# Design review: a minibinder against a PepSY domain-containing protein

The starting design was a 74-residue minibinder set against a PepSY domain-containing protein from Psychrobacillus lasiicapitis. All structures and outcomes here were computed; none was measured.

Target sequence: MIHVRRGGLFSLVNPMQMQRITIEQAMQVARRQVPGQVIHVDLDMENGLLVYEVFISTAEGRVYQVDVNAKTGVIVDIDQESSAFFNK

Starting design: MRLYIVFVPLPGSNKKGAMIYDEDTGEITVEGYIEVDGKLVRIPFSEFSEEEQEEVIRLGLEYLELWIERKRRR

Predicted structure:
């Protein structure tokens, strides 16, 4: 049975303690480059780099993954998702 | 470190739930957002009705499983 906490005051990024941009900041950076609706975000450590992976669905129905460096806010990669992923 | 932030839109509403899964701790929490001019703005999850909260949790768990499965295939 999965335990779910409702209404937690969880800060996904605490700038004072973690020196990272917030999820909201990462979404804004990504959306400026790829206009659309954010459908999902991962925060992941890859090869020593902490990255927000922001998934954006465009008006044309394409989904892009925009990788944003979680410490600097700089986009490090943009990739169009292949067809079968959720078809969103 | 690995977090999944899964958005759950509510039909006919500008409200979206966000289910956050911390894979390192196993904790799952839910937060509330509203969409204003394409931008997600955080609001207390308690402002969602009981029905909305249950829908966010139900769909959030379903969507979370799909996103985890996608990640593991890579």
């Amino acid at each position: 049975m999965i335990h779910v906490r409702r209404g937690g005051l969880f800060s996904l990024v605490n700038p004072m303690q973690m020196q990272r941009i917030t999820i909201e900041q990462a979404m804004q950076v990504a959306r400026r480059q790829v206009p659309g609706q954010v459908i999902h975000v991962d925060l992941d450590m890859e090869n020593g780099l902490l990255v927000y992976e922001v998934f954006i669905s465009t008006a044309e129905g394409r989904v892009y993954q925009v990788d944003v460096n979680a410490k600097t806010g700089v986009i490090v990669d943009i990739d169009q998702e292949s067809s079968a992923f959720f078809n969103k | 470190m690995r977090l999944y932030i899964v958005f759950v839109p509510l039909p006919g509403s500008n409200k979206k739930g966000a289910m956050i899964y911390d894979e390192d701790t196993g904790e799952i929490t839910v937060e509330g957002y509203i969409e204003v001019d394409g931008k997600l703005v955080r609001i207390p999850f308690s402002e969602f009705s009981e029905e909305e909260q249950e829908e966010v949790i139900r769909l959030g768990l379903e969507y979370l499983e799909l996103w985890i499965e996608r990640k593991r295939r890579r």

The binder's first strand paired with the target's strand around Val41 and Leu43, with binder Ile5 against target Ile23 and binder Phe7 against Met27, Val38 and Ile39. Its third strand ran along the target's N-terminal segment and brought Tyr33 to target Glu24. On the binder's helix, Trp67 and Arg70 rested against target Phe55 and Phe85, while Arg70 and Lys71 paired with acidic residues. Each trial mutated the best design so far.

## Trial 1: I5T

I5T was expected to hurt. The binder's first strand stayed paired, and threonine added a hydrogen bond to the target's Val41 backbone, but isoleucine's packing against Ile23 and Asp42 disappeared. Lost nonpolar contact may have outweighed the polar gain, although contacts also shifted elsewhere.

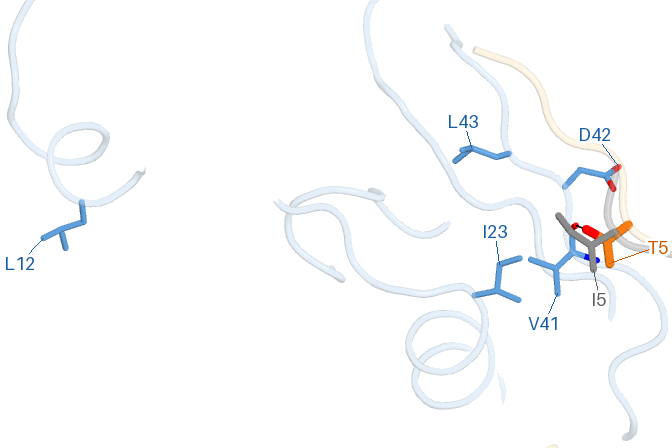
I5T near target Ile23, Val41 and Asp42, with the old side chain gray, the new one orange and target residues blue. Each close-up shows one of several predicted models, with close polar atoms joined by dashes; the description keeps to bonds found in a majority of the models.

## Trial 2: L3I

L3I outperformed the starting design in silico and was carried forward. This first-strand position kept its backbone bond and packing with target Leu43 and now also reached Phe10. Isoleucine branches close to the backbone and favors strands, which may have suited the pairing.

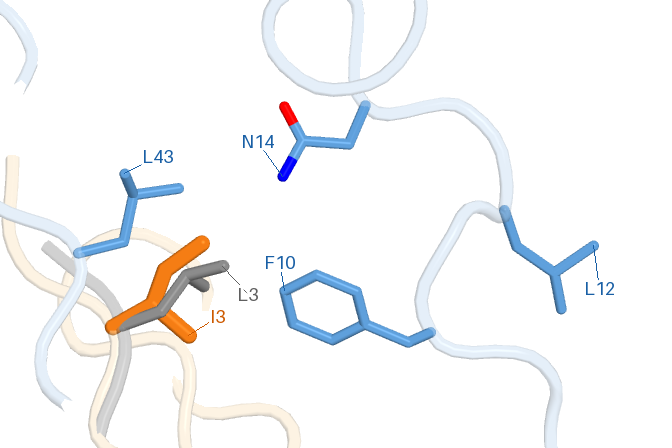
L3I beside target Phe10 and Leu43.

## Trial 3: E31N

E31N was computed to be roughly neutral and was not kept. On the binder's third strand, glutamate had only grazed target Gly7 through Phe10, and asparagine grazed just the two glycines. The charge apparently contributed little.

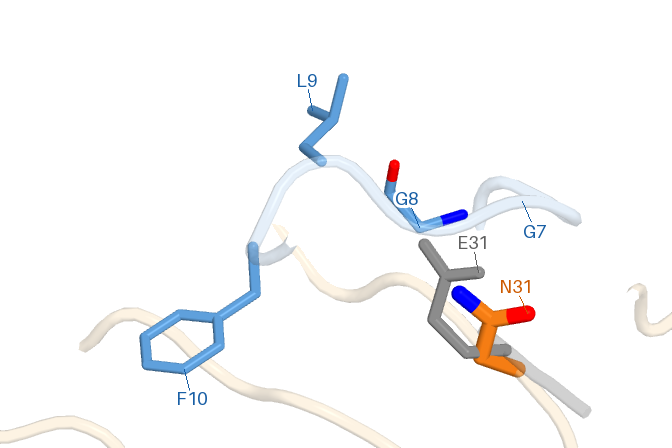
E31N beside target Gly7, Gly8, Leu9 and Phe10.

## Trial 4: I3P

I3P was expected to hurt badly. Proline kept a backbone bond to target Leu43 and traded Phe10 for Ile23, but binder Met1 lost its backbone bond to target Met45, and binder Arg2 its salt bridge to target Asp44. Proline's ring, with no backbone NH, probably distorted this end of the strand.

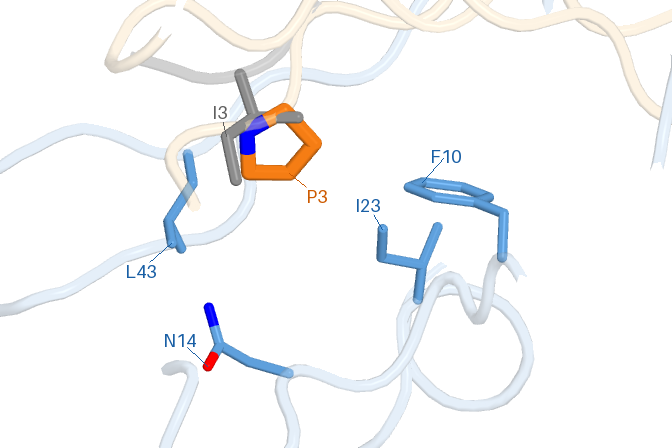
I3P among target Phe10, Ile23 and Leu43.

## Trial 5: I5H

I5H performed about as well as the best design so far in silico and was not adopted. Histidine gave up packing on target Asp42 but kept Ile23 and Val41, adding a hydrogen bond to the Val41 backbone. The position seemed to accept a polar side chain that still reached Ile23.

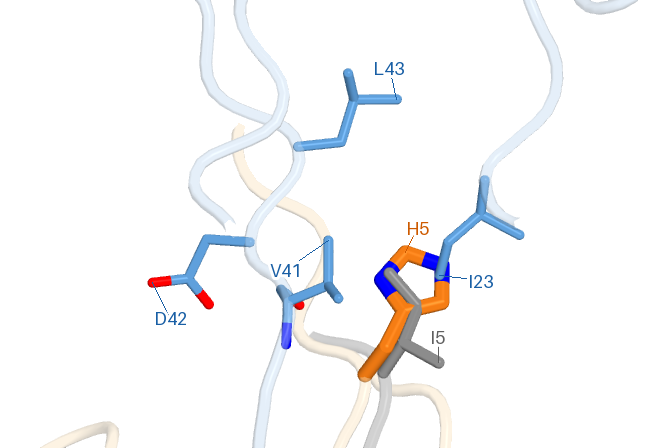
I5H near target Ile23, Val41 and Asp42.

## Trial 6: Y33N + G38Y

Y33N + G38Y was computed to be strongly unfavorable. Binder Tyr33 had packed against and hydrogen-bonded to target Glu24, and the shorter asparagine did neither. Binder position 38 kept its backbone bond to target Arg31, although replacing glycine can strain a loop. Either mutation could have been responsible.

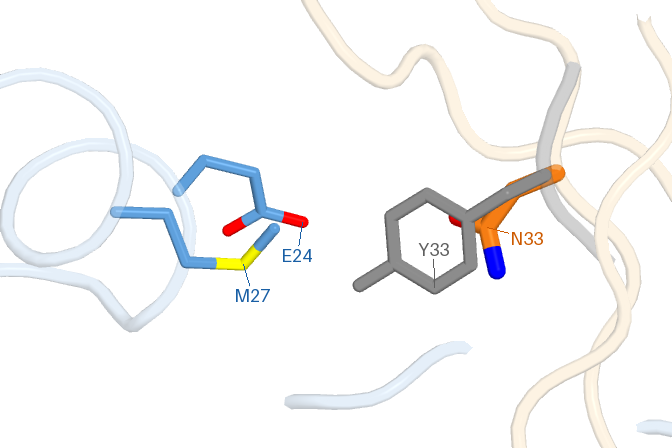
Y33N beside target Glu24 and Met27.

## Trial 7: I5L + I57V

I5L + I57V underperformed by a wide margin in silico. Leucine still packed on target Ile23 and Val41, losing only Asp42. In the binder's helix, Ile57 had packed against target Val4 and Arg6, whereas valine only brushed Arg6. That thinner packing was a plausible cause, but neither mutation was isolated.

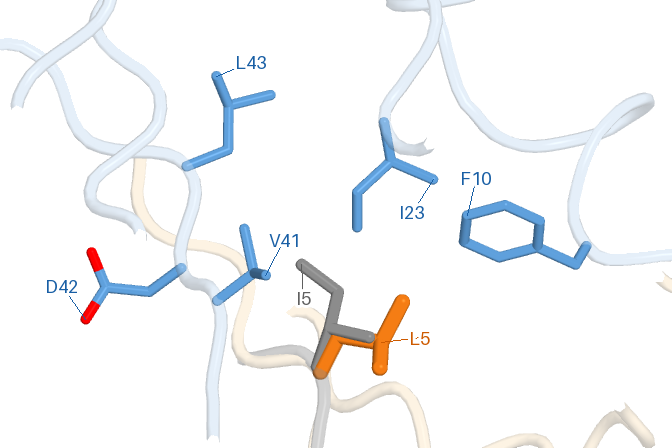
I5L near target Ile23, Val41 and Asp42.

## Trial 8: E31D + R42F

E31D + R42F was expected to hurt. Aspartate gained packing and hydrogen bonds along the backbone of target Gly7, Gly8 and Leu9. On the binder's fourth strand, however, phenylalanine could not replace Arg42's salt bridge to target Glu24, and binder Tyr33 lost Glu24 too. Releasing that acid may have cost more than the aspartate added.

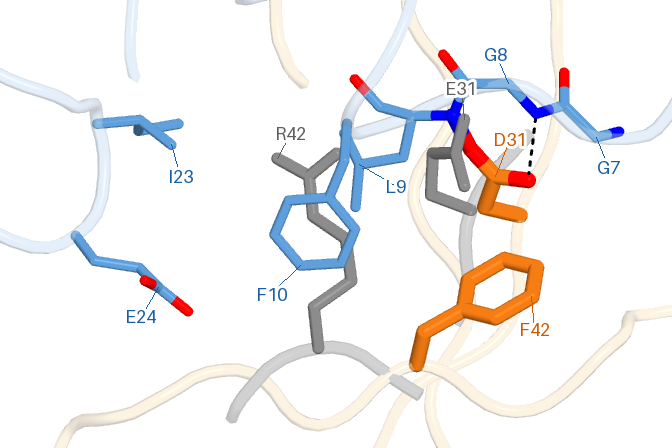
E31D + R42F with target Gly7, Gly8, Leu9 and Glu24.

## Trial 9: T29I

T29I was computed to be unfavorable. This third-strand residue switched from packing on target Arg5 to packing on Phe10 and Ser11. Threonine may have suited the polar arginine better, but the contacts gave no clear explanation.

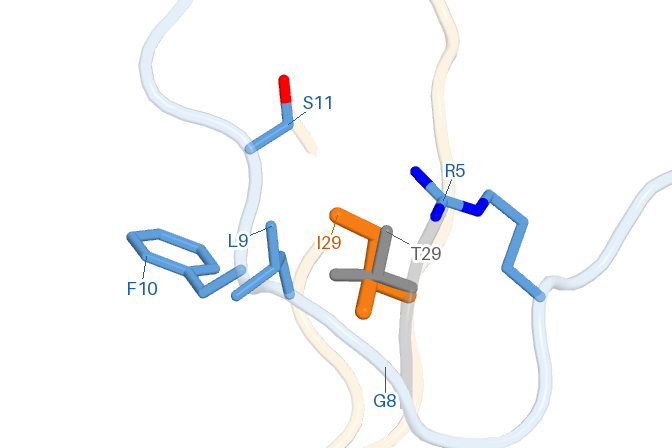
T29I near target Arg5, Phe10 and Ser11.

## Trial 10: F7G + E31K

F7G + E31K underperformed severely in silico, and the binder could no longer be placed reliably on the target. Binder Phe7 had covered target Met27 and Val38, while Glu31 had been peripheral. Swapping an aromatic ring for flexible glycine seemed the likelier cause, though the charge reversal could have contributed.

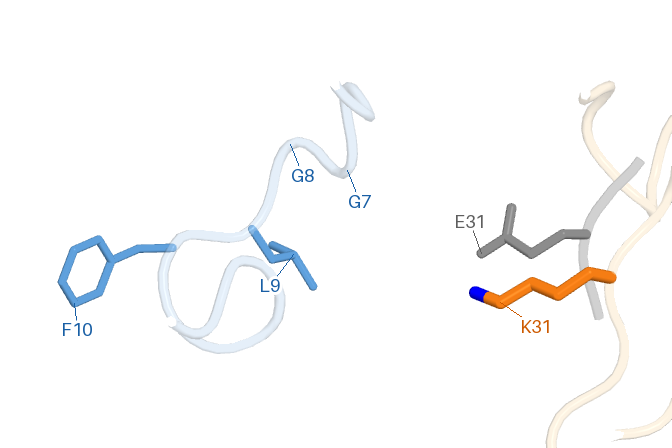
E31K beside target Gly7, Gly8, Leu9 and Phe10.

## Trial 11: Y4I + I20M

Y4I + I20M was expected to hurt greatly, and the predicted placement was too uncertain to read new contacts from. Binder Tyr4 had packed on target His40, and Ile20, in the second strand, on target Phe10. Both replacements were hydrophobic, suggesting that shape mattered at one or both positions.

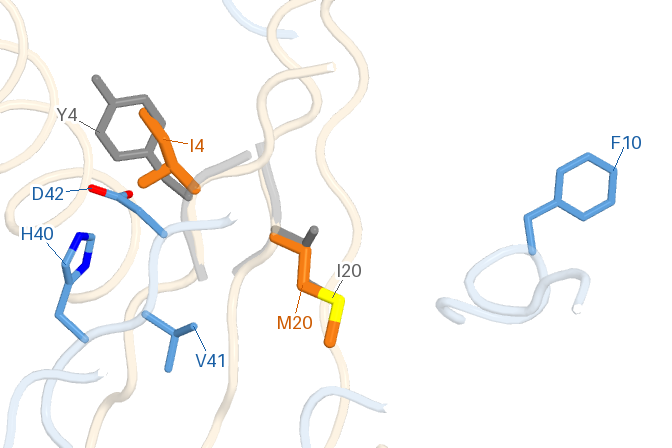
Y4I + I20M with target His40 and Phe10.

## Trial 12: K16N + Y33R

K16N + Y33R underperformed in silico. Binder Lys16 had only skimmed target Gln37 and Val38, and asparagine made no lasting contact. Arginine replaced Tyr33's packing and hydrogen bond with a salt bridge to target Glu24. Charge pairing may have been a poor substitute for the ring, though K16N could also have mattered.

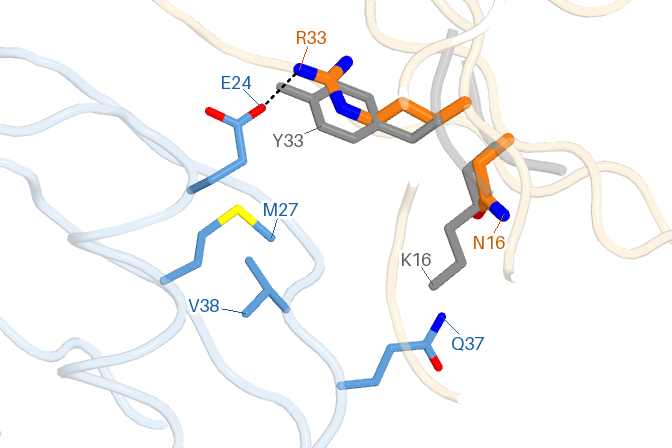
K16N + Y33R with target Glu24, Gln37 and Val38.

## Trial 13: E31R + R42H

E31R + R42H was computed to be highly unfavorable. Binder position 42 again lost its salt bridge to target Glu24, which the new arginine at 31 hardly reached. Binder Ile28 and Val30 also lost their backbone bonds to target Arg5. The blame could not be divided between the mutations.

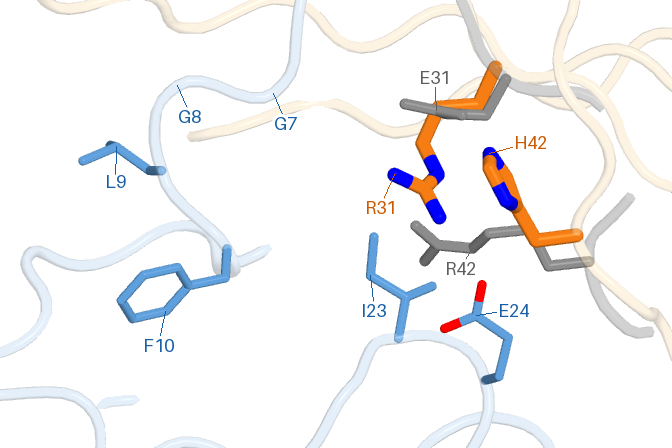
E31R + R42H with target Gly7, Gly8, Phe10 and Glu24.

## Trial 14: I20Q + I28E

I20Q + I28E was expected to hurt considerably. Glutamine gave up binder Ile20's packing on target Phe10. Glutamate lost binder Ile28's packing on target Ile2 and Val4, along with its backbone bond to Arg5. Polar side chains probably matched these nonpolar partners poorly.

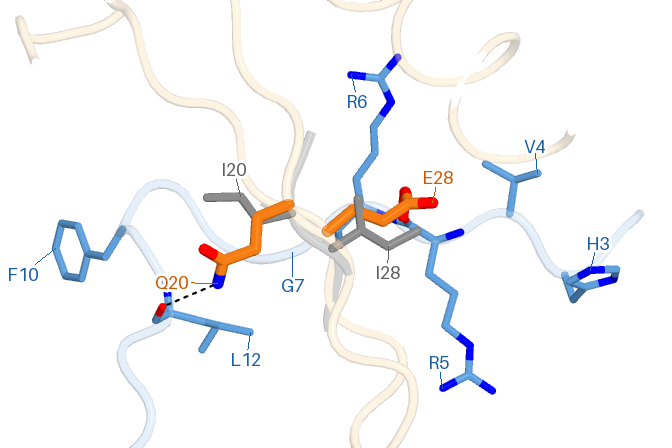
I20Q + I28E near target Val4, Arg5 and Phe10.

## Trial 15: I5T + D37N

I5T + D37N outperformed the best design so far in silico, and both mutations were carried forward. Unlike in trial 1, threonine kept the packing on target Ile23 as well as Val41. Binder loop position 37 had no stable target contact before or after losing its charge.

Binder Phe7 gained a backbone bond to target Ile39 and binder Glu35 a salt bridge to target Arg31, while some N-terminal target contacts lapsed. Both gains had also appeared in unfavorable trials, so they did not explain the result alone. Since I5T had hurt by itself, its effect may have depended on D37N or the inherited L3I.

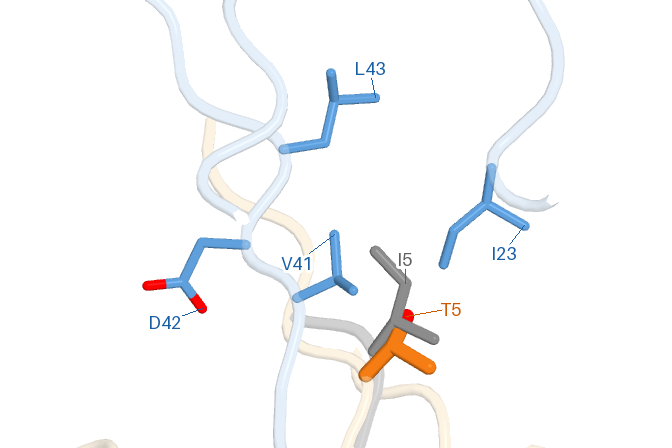
I5T near target Ile23, Val41 and Asp42.

## Trial 16: L66V

L66V was computed to be unfavorable. Both side chains packed on target Phe85, so the contacts did not explain the drop. Valine is shorter and less suited to helices, which may have mattered in the binder's helix.

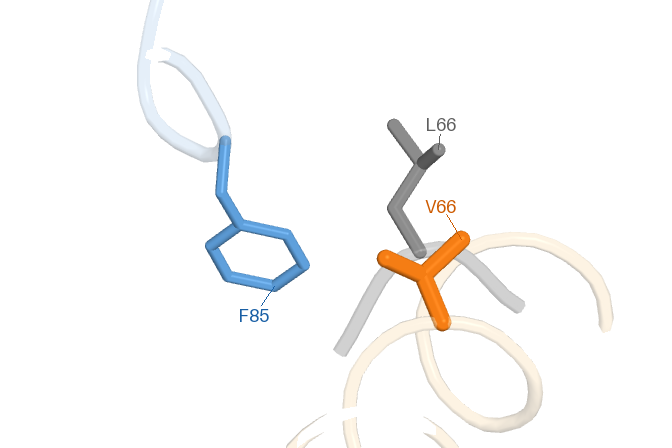
L66V beside target Phe85.

## Trial 17: I3L + K71R

I3L + K71R underperformed in silico. Leucine kept the same contacts with target Leu43. In the binder's helix, arginine added target Asp44 to lysine's salt bridges with Asp42 and Glu53, while binder Lys16 lost a hydrogen bond to target Gln37. The outcome fitted trial 2's preference for isoleucine, but K71R was not isolated.

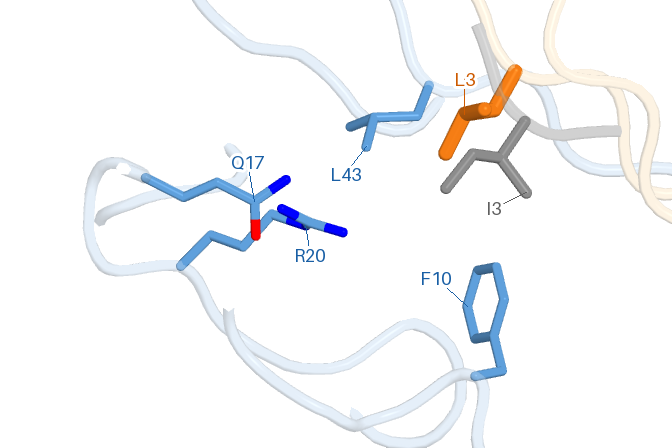
I3L near target Phe10 and Leu43.

## The resulting design

The overall best carried L3I + I5T + D37N. It outperformed the starting design in silico, with a confidently modelled interface.

Final sequence: MRIYTVFVPLPGSNKKGAMIYDEDTGEITVEGYIEVNGKLVRIPFSEFSEEEQEEVIRLGLEYLELWIERKRRR

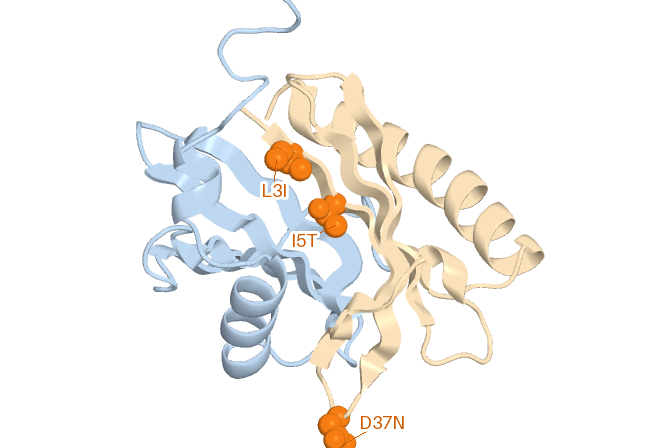
The final complex, with the target pale blue, the binder pale orange and side chains that differ from the start as orange spheres.

## What this target wants

The predictions favored a binder strand paired along target Ile39, Val41 and Leu43. Binder position 3 did best with isoleucine and poorly with proline. Position 5 accepted polar side chains when they still packed on target Ile23. The best design kept aromatic Tyr4 against target His40 and Phe7 against Met27 and Val38.

On the target's helix, the predictions favored holding Glu24 with both binder Tyr33 and Arg42. On the target's sheet and nearby loop, the best design set binder Leu66 and Trp67 against the aromatic patch around Phe85, with basic Arg70 and Lys71 meeting target Glu81, Asp42 and Glu53.

The predictions argued against glycine at binder position 7, polar residues at 20 and 28, and valine at 57 or 66, although only L66V among these was tested alone. They also favored preserving existing packing over simply adding hydrogen bonds or salt bridges, which often appeared in designs expected to bind less well.